# Replacing residues in a minibinder against sigma-70

The target is RNA polymerase subunit sigma-70 from Zavarzinia, possibly a single domain of it: MSAAAGTAVITALLPVLRRFARKLAGSAAEGDDLLQESCERMLKYLRRTPEAEIGRAWCYAVVRNCWVDLHRRRSRHAAFTRPLAEDEDIDSLHTINAPDLHFDDIWRHVDRLPPIHRETILLCCIEDLSSEEAAAVLDVPAGTVRSRLARAKLALADAIGVEVSHG

The starting minibinder is: SDWAEDFEDFLKILISIFKDIDPEVDEEIKEMLAELKKAAEELDDEELEEIIQRFDRRLKRLLRDFKEDEEDDD

Folding the sequences together gives this model.
């Protein structure tokens, strides 16, 4: 595809990539910084590889990999700088100003999931990526995505009091 | 508006959980999501907040009724 077509793909995806970056980073400010760095990487790649074919899975992968790199750098600098956030709650949902909304309970449970299960929920349930697309984002087999998703859904169902029978 | 998107994501997670468990619950949540998406395009934040609060109460009842049905089956 042309560099113009690749840029059009990125541009069309910016709203969903911003949402994903913000959830991944845990705040709007950190998410916006992550998106900016990710877009710089995407555009640099397109300039160096103008005939590359890119799709949404690739864009999500760039955002996720950029976050992994930034998180790894912060861990190496822990002795000299403070960590960005508590690592167990990378993607926390802020409470709506309306009291007693039930959805805060499920987001608390999502935030408590092991990171490998939580990112699978974000990609497959929220961003609506297929198992194959999420597998490409995470660099794992699609079967691994399916098993992680099944475990994450079981944990969430149990947390909200829904009994699930799987054969 | 961020909170409206978060509520949409909450509904999507519930749909993913219930689609293989209870088709009636799944269908009702999908209807709420479809209505919420239309409302988010057409309504201001105050109107949208009222709809979300109504949907949250509807969800609480739906989940409570589902849990009670599970307990009775035991």
């Amino acid at each position: 595809m042309s560099a113009a077509a690749g840029t059009a793909v990125i541009t069309a995806l910016l709203p969903v990539l911003r949402r994903f970056a913000r959830k991944l980073a845990g705040s709007a400010a950190e998410g916006d910084d992550l998106l900016q760095e990710s877009c710089e990487r995407m555009l640099k790649y397109l300039r160096r590889t103008p005939e590359a074919e890119i799709g949404r899975a690739w864009c999500y992968a760039v955002v996720r990999n950029c976050w992994v790199d930034l998180h790894r750098r912060r861990s190496r600098h822990a002795a000299f700088t403070r960590p960005l956030a508590e690592d167990e709650d990378i993607d926390s949902l802020h409470t709506i100003n309306a009291p007693d909304l039930h959805f805060d309970d499920i987001w608390r449970h999502v935030d408590r999931l092991p990171p490998i299960h939580r990112e699978t929920i974000l990609l497959c349930c929220i961003e609506d990526l297929s198992s194959e697309e999420a597998a490409a984002v995470l660099d794992v087999p699609a079967g691994t995505v399916r098993s992680r998703l099944a475990r994450a859904k079981l944990a969430l169902a149990d947390a909200i009091g829904v009994e699930v029978s799987h054969g | 508006s961020d909170w409206a998107e978060d509520f949409e994501d909450f509904l999507k997670i519930l749909i993913s959980i219930f689609k293989d468990i209870d088709p009636e619950v799944d269908e009702e949540i999908k209807e709420m999501l479809a209505e919420l998406k239309k409302a988010a395009e057409e309504l201001d934040d105050e109107e949208l907040e009222e709809i979300i609060q109504r949907f949250d109460r509807r969800l609480k009842r739906l989940l409570r009724d589902f849990k009670e049905d599970e307990e009775d089956d035991d």

All structures and outcomes here are computed predictions that no measurement has verified.

1. I13Y replaces Ile13 in the binder's first helix, which rests against the target's Ile106, Trp107, Ile121 and Ile126. With this replacement, the binder is predicted to bind less readily than the starting design, which remains the baseline, meaning the best design so far. The variant cannot be placed reliably on the target, so its contacts are unknown. Tyrosine's large ring and polar hydroxyl may fit this hydrophobic patch poorly.

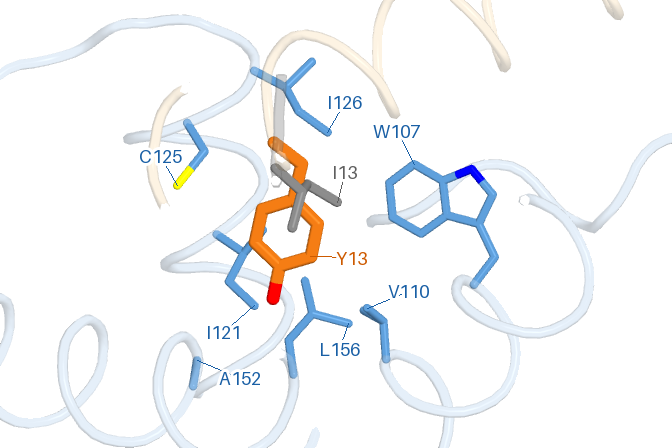
I13Y near target Trp107, Ile121 and Ile126, with the old side chain gray, the new one orange and target residues blue. In every panel, a dashed line is a polar contact in that particular model; the text follows the consensus of the predictions, so the two can differ.

2. I13L and I52S alter the same first-helix position along with Ile52, a third-helix residue that touches target Leu101. Predicted engagement is greatly reduced relative to the baseline, and neither replacement is kept. No dependable bound arrangement emerges. Leucine branches differently from isoleucine, and serine gives up hydrophobic surface, so either or both could be responsible.

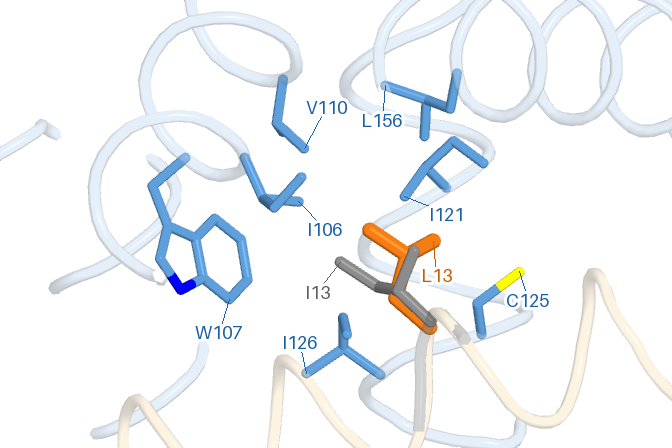
I13L beside target Ile106, Trp107, Ile121 and Ile126.

3. K60S shortens Lys60 in the binder's third helix, where it lies against target His102. The binder bearing it is expected to engage about as tightly as the baseline, which stays unchanged. Ser60 only grazes His102, suggesting that the long lysine side chain contributes little in this setting.

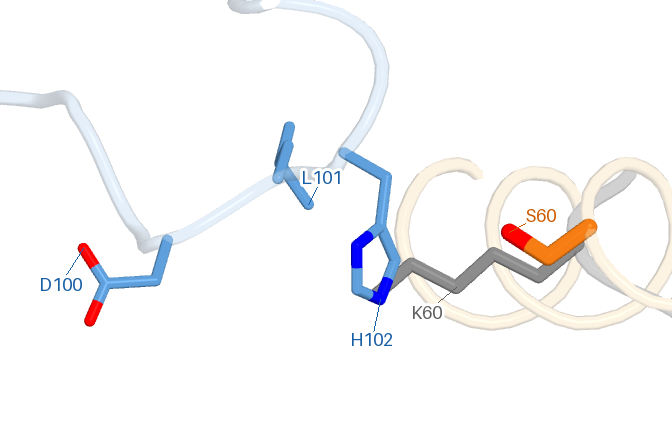
K60S with target Asp100, Leu101 and His102.

4. E70Q removes the charge from the binder's third-helix Glu70, which touches target Glu163 and hydrogen-bonds to its backbone despite their like charges. Given this replacement, the binder is predicted to bind much as before, so the baseline stands. Gln70 preserves the bond and the packing without the repulsion, but binder Asp56 loses its hydrogen bond to the backbone of target His102. These effects may cancel, or the repulsion may cost little to begin with.

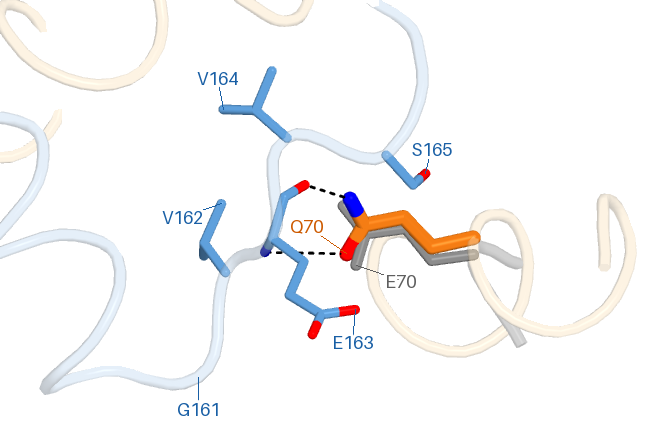
E70Q alongside target Val162, Glu163 and Val164.

5. D74N neutralizes the side chain of the binder's terminal Asp74, which also sits near the negative charge of target Glu163. In the predictions it appears neutral, and it is not carried forward. Asn74 makes no lasting contact with the target. A chain end is often mobile and surrounded by water, which may explain why its charge matters so little.

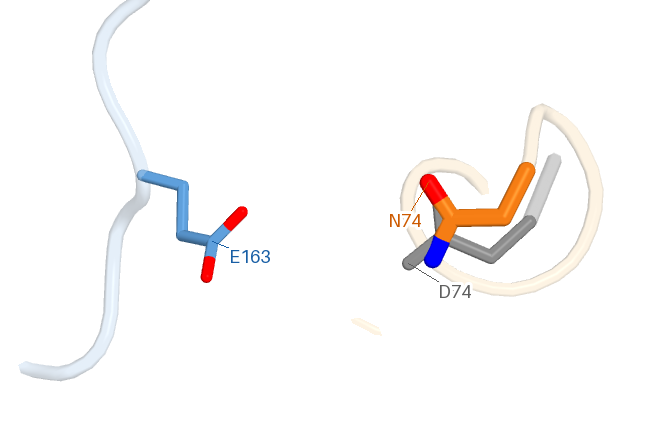
D74N and target Glu163.

6. D9L and F10R change neighbors in the binder's first helix. Asp9 forms a salt bridge with target Lys23 and touches Trp107 and Ile126, while Phe10 leans on target Phe103 and Ile106. With both in place, modelled binding is about the same, and the baseline is retained. Leu9 meets target Arg19 and Ile126, and Arg10 keeps only Ile106. Elsewhere, binder Asp56 gains contact with target Phe103, and binder Ile13 loses target Ile121. Gains may offset losses, but neither original side chain seems indispensable.

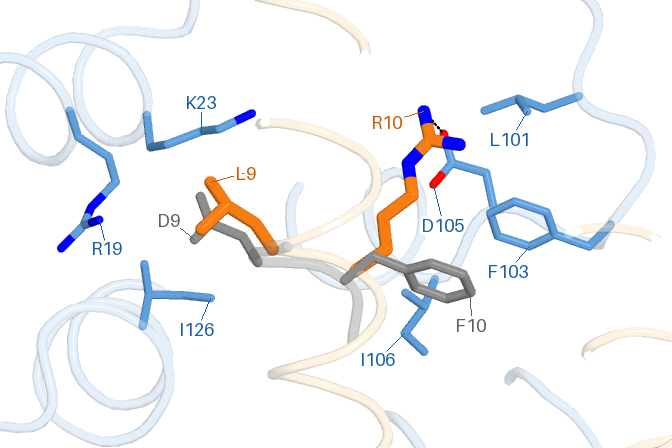
D9L and F10R among target Arg19, Lys23, Phe103, Ile106 and Ile126.

7. L59F enlarges the binder's third-helix Leu59, which has no persistent contact with the target. The computed effect is a large drop in engagement, so leucine stays. The variant has no trustworthy placement, leaving no contacts to explain the result. One possibility is that the ring disturbs how the binder's own helices fit together.

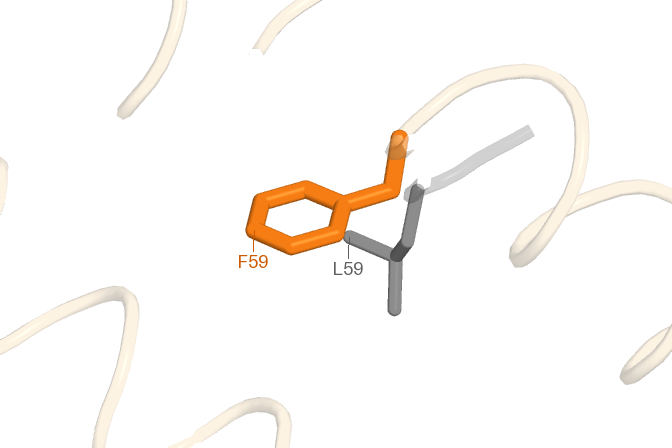
L59F, with no target residue near enough to be drawn.

8. L63F puts a ring one turn farther along that helix, at Leu63, which also lacks a steady target contact. This binder is predicted to engage less tightly than the baseline and is set aside. Phe63 reaches target Leu101 and Val162, but binder Lys67 loses its hydrogen bond to the backbone of target Ile160. The added bulk may shift the helix, costing more than the new packing returns.

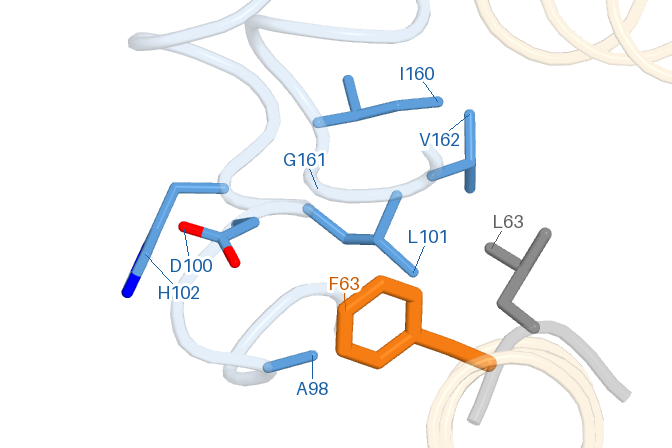
L63F near target Leu101, Ile160 and Val162.

9. F10A and S16A introduce alanines into the binder's first helix. Phe10 contacts target Phe103 and Ile106, while Ser16 touches target Cys125 and makes a backbone hydrogen bond to Lys153. Given the pair, the binder is expected to bind better, and it becomes the baseline. Ala10 still touches Ile106, and Ala16 preserves serine's contacts. Binder Asp6 gains a backbone hydrogen bond to target Trp107, binder Leu14 reaches target Ile106, and binder Asp56 bonds to the backbone of target Phe103. Small, helix-favoring alanines may let the binder settle closer, although neither replacement can be credited alone.

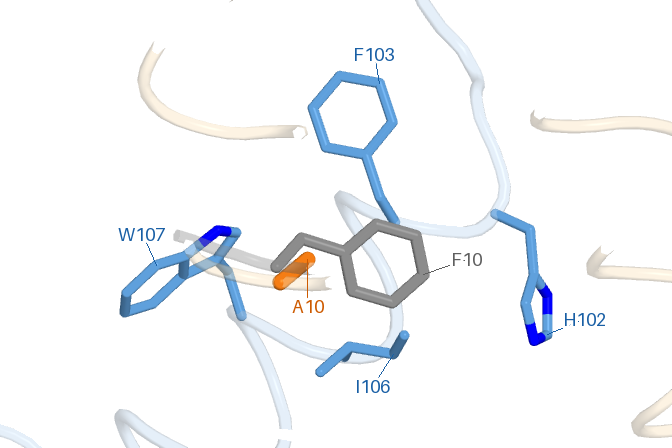
F10A with target Phe103, Ile106 and Trp107.

10. D6S and I13Y both fall in the binder's first helix. Asp6 has a salt bridge to target Lys23 and a backbone bond to Trp107, while Ile13 now touches target Trp107, Ile121 and Ile126. The pair appears to compromise predicted binding severely and is dropped. No reliable complex emerges. Tyrosine probably fits poorly, as in trial 1, and serine cannot form the salt bridge, but their shares cannot be separated.

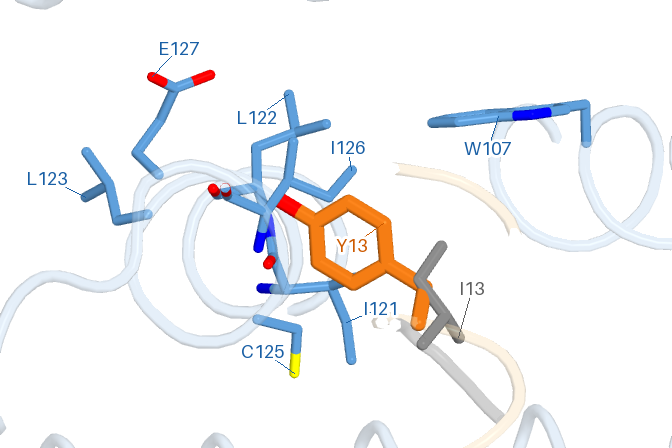
I13Y, laid onto the earlier design's pose, near target Trp107, Ile121 and Ile126.

11. K60S is tried on the alanine-bearing baseline, where binder Lys60 still rests against target His102. The binder is now predicted to bind more readily, and the replacement joins the baseline. Ser60 hydrogen-bonds to target His102 and the backbone of Leu101, while binder Glu5 gains packing and a salt bridge with target Arg19. The same replacement is neutral in trial 3, so the alanine pair may have brought this position within a short hydroxyl's reach of the target loop. A neutral replacement can be worth revisiting once the design changes.

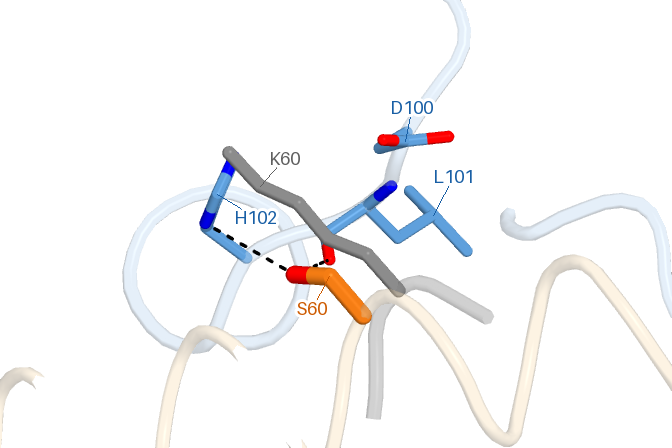
K60S beside target Asp100, Leu101 and His102.

12. D20L and D56V exchange binder aspartates for hydrophobic residues. Asp20, in a loop, forms a salt bridge with target Lys153. Asp56, in the third helix, touches target His102 and Phe103, hydrogen-bonding to the former and to the latter's backbone. Modelled engagement falls far below the baseline, and both aspartates stay. The variant's position on the target is uncertain. Neither new side chain can make those polar interactions, a plausible cause that cannot be pinned on one site.

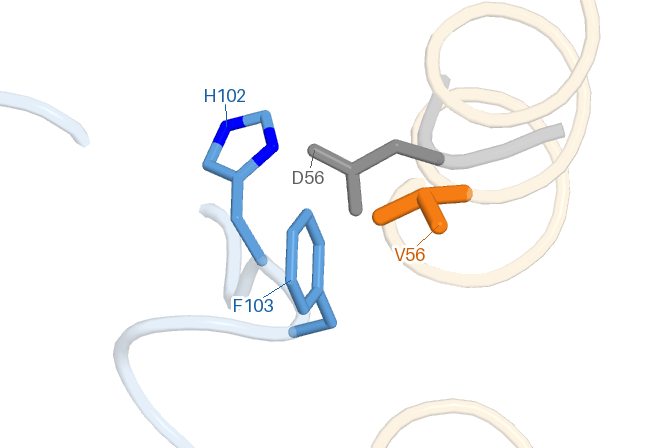
D56V, laid onto the earlier design's pose, with target His102 and Phe103.

13. D9G removes the side chain of binder Asp9, which now forms a salt bridge with target Arg19 and touches Trp107 and Ile126. The binder bearing it is predicted to engage more tightly and becomes the baseline. Gly9 only brushes Trp107 and Ile126, but binder Asp6 and Ala10 gain contact with target Phe103, and binder Lys12 bonds to the backbone of target Ile126. In exchange, binder Glu5 loses its salt bridge to target Arg19, and binder Ala16 parts from target Cys125. Glycine usually destabilizes a helix, so the benefit may come from giving its neighbors room to sit better.

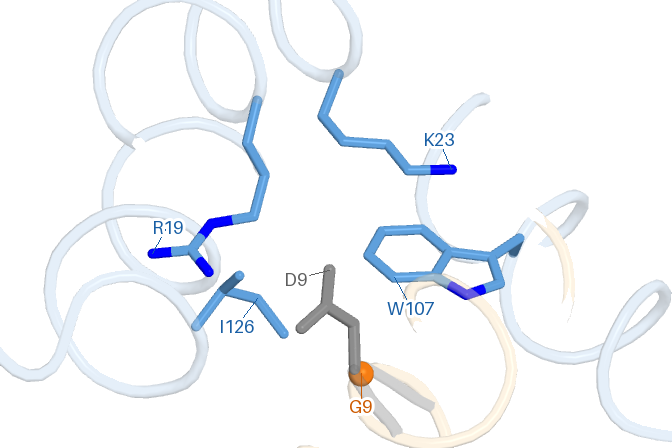
D9G among target Arg19, Lys23, Trp107 and Ile126.

14. D56Y replaces binder Asp56 alone, at its hydrogen-bonded site against target His102 and Phe103. Given tyrosine, the binder is expected to bind far worse, so the baseline holds. Tyr56 touches target Leu101 and bonds to the backbones of Leu101 and His102, but the Phe103 contacts vanish, as does the bond from binder Lys67 to target Ile160. Together with trial 12, this suggests that the site prefers aspartate's compact, charged group, and that hydrogen bonds are not interchangeable.

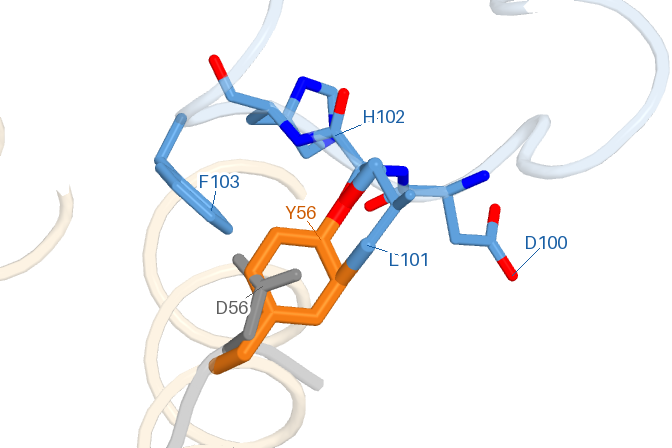
D56Y alongside target Leu101, His102 and Phe103.

15. I17V trims a carbon from the binder's first-helix Ile17, which lies against target Leu156 and Ala157. Its computed effect appears neutral, and isoleucine is retained. Val17 keeps the same partners, and binder Ile21 gains contact with target Val162. This patch seems to accept either branched hydrophobic side chain.

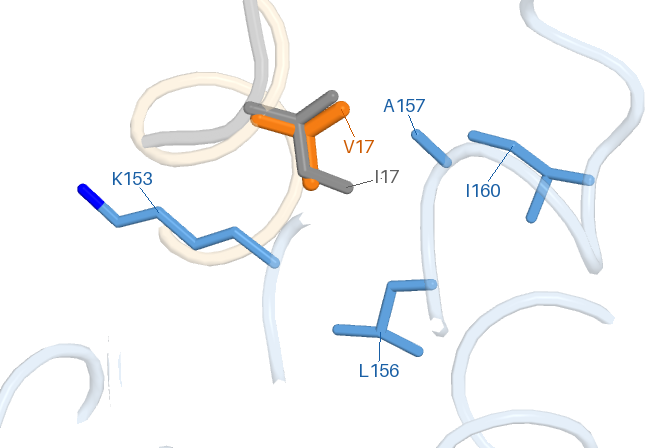
I17V near target Leu156 and Ala157.

16. L59F is applied to the current baseline, in which binder Leu59 still makes no sustained target contact. With it, the binder is predicted to bind less readily, and it is not adopted. Phe59 touches target His102 and binder Lys12 gains packing against target Ile126, but binder Asp6 loses target Phe103. As in trial 7, the ring may disturb the binder's own packing, though the contacts do not settle this.

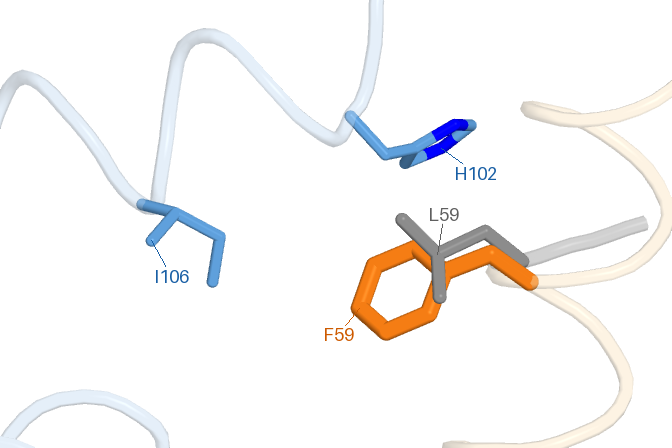
L59F with target His102 and Ile106.

The best design overall comes from trial 13, carries D9G, F10A, S16A and K60S, and is predicted to bind far better than the start, with a confidently modelled interface: SDWAEDFEGALKILIAIFKDIDPEVDEEIKEMLAELKKAAEELDDEELEEIIQRFDRRLSRLLRDFKEDEEDDD

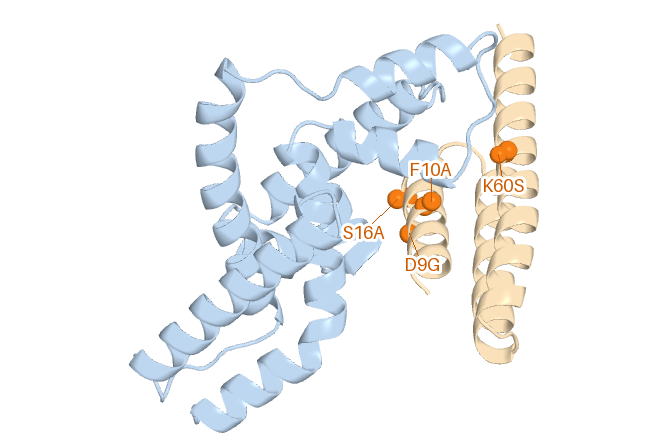
The whole final complex, with the target pale blue, the binder pale orange and side chains that differ from the start shown as orange spheres.

Against this target, the predictions favor a first helix that presents a closely fitted hydrophobic face. Binder Ile13 occupies the patch formed by target Ile106, Trp107, Ile121 and Ile126. Binder Phe7 and Leu14 cover target Phe103 and Ile106, and isoleucine or valine at position 17 meets target Leu156 and Ala157. Around these, small residues are favored: glycine at 9, and alanines at 10 and 16, tested only together. Binder Asp6 and Lys12 supply opposite charges to target Lys23 and Asp128.

Along the third helix, the predictions favor short polar side chains, Asp56 and Ser60, that hydrogen-bond to the target's Leu101 to Phe103 stretch. Nearby, binder Leu63 touches target Leu101, and binder Arg64 pairs with target Asp100. The target's Ile160 to Val164 stretch receives hydrophobic contacts from binder Phe18, Ile21 and Phe66, and hydrogen bonds to its backbone from binder Lys67 and Glu70. Removing the binder's charge at 70 or 74 brings no evident benefit.

The predictions disfavor tyrosine at binder positions 13 and 56 and phenylalanine at 59 and 63, even where the ring adds contacts. They also suggest caution in replacing binder Asp6, Asp20 or Ile52, though that evidence comes only from paired replacements.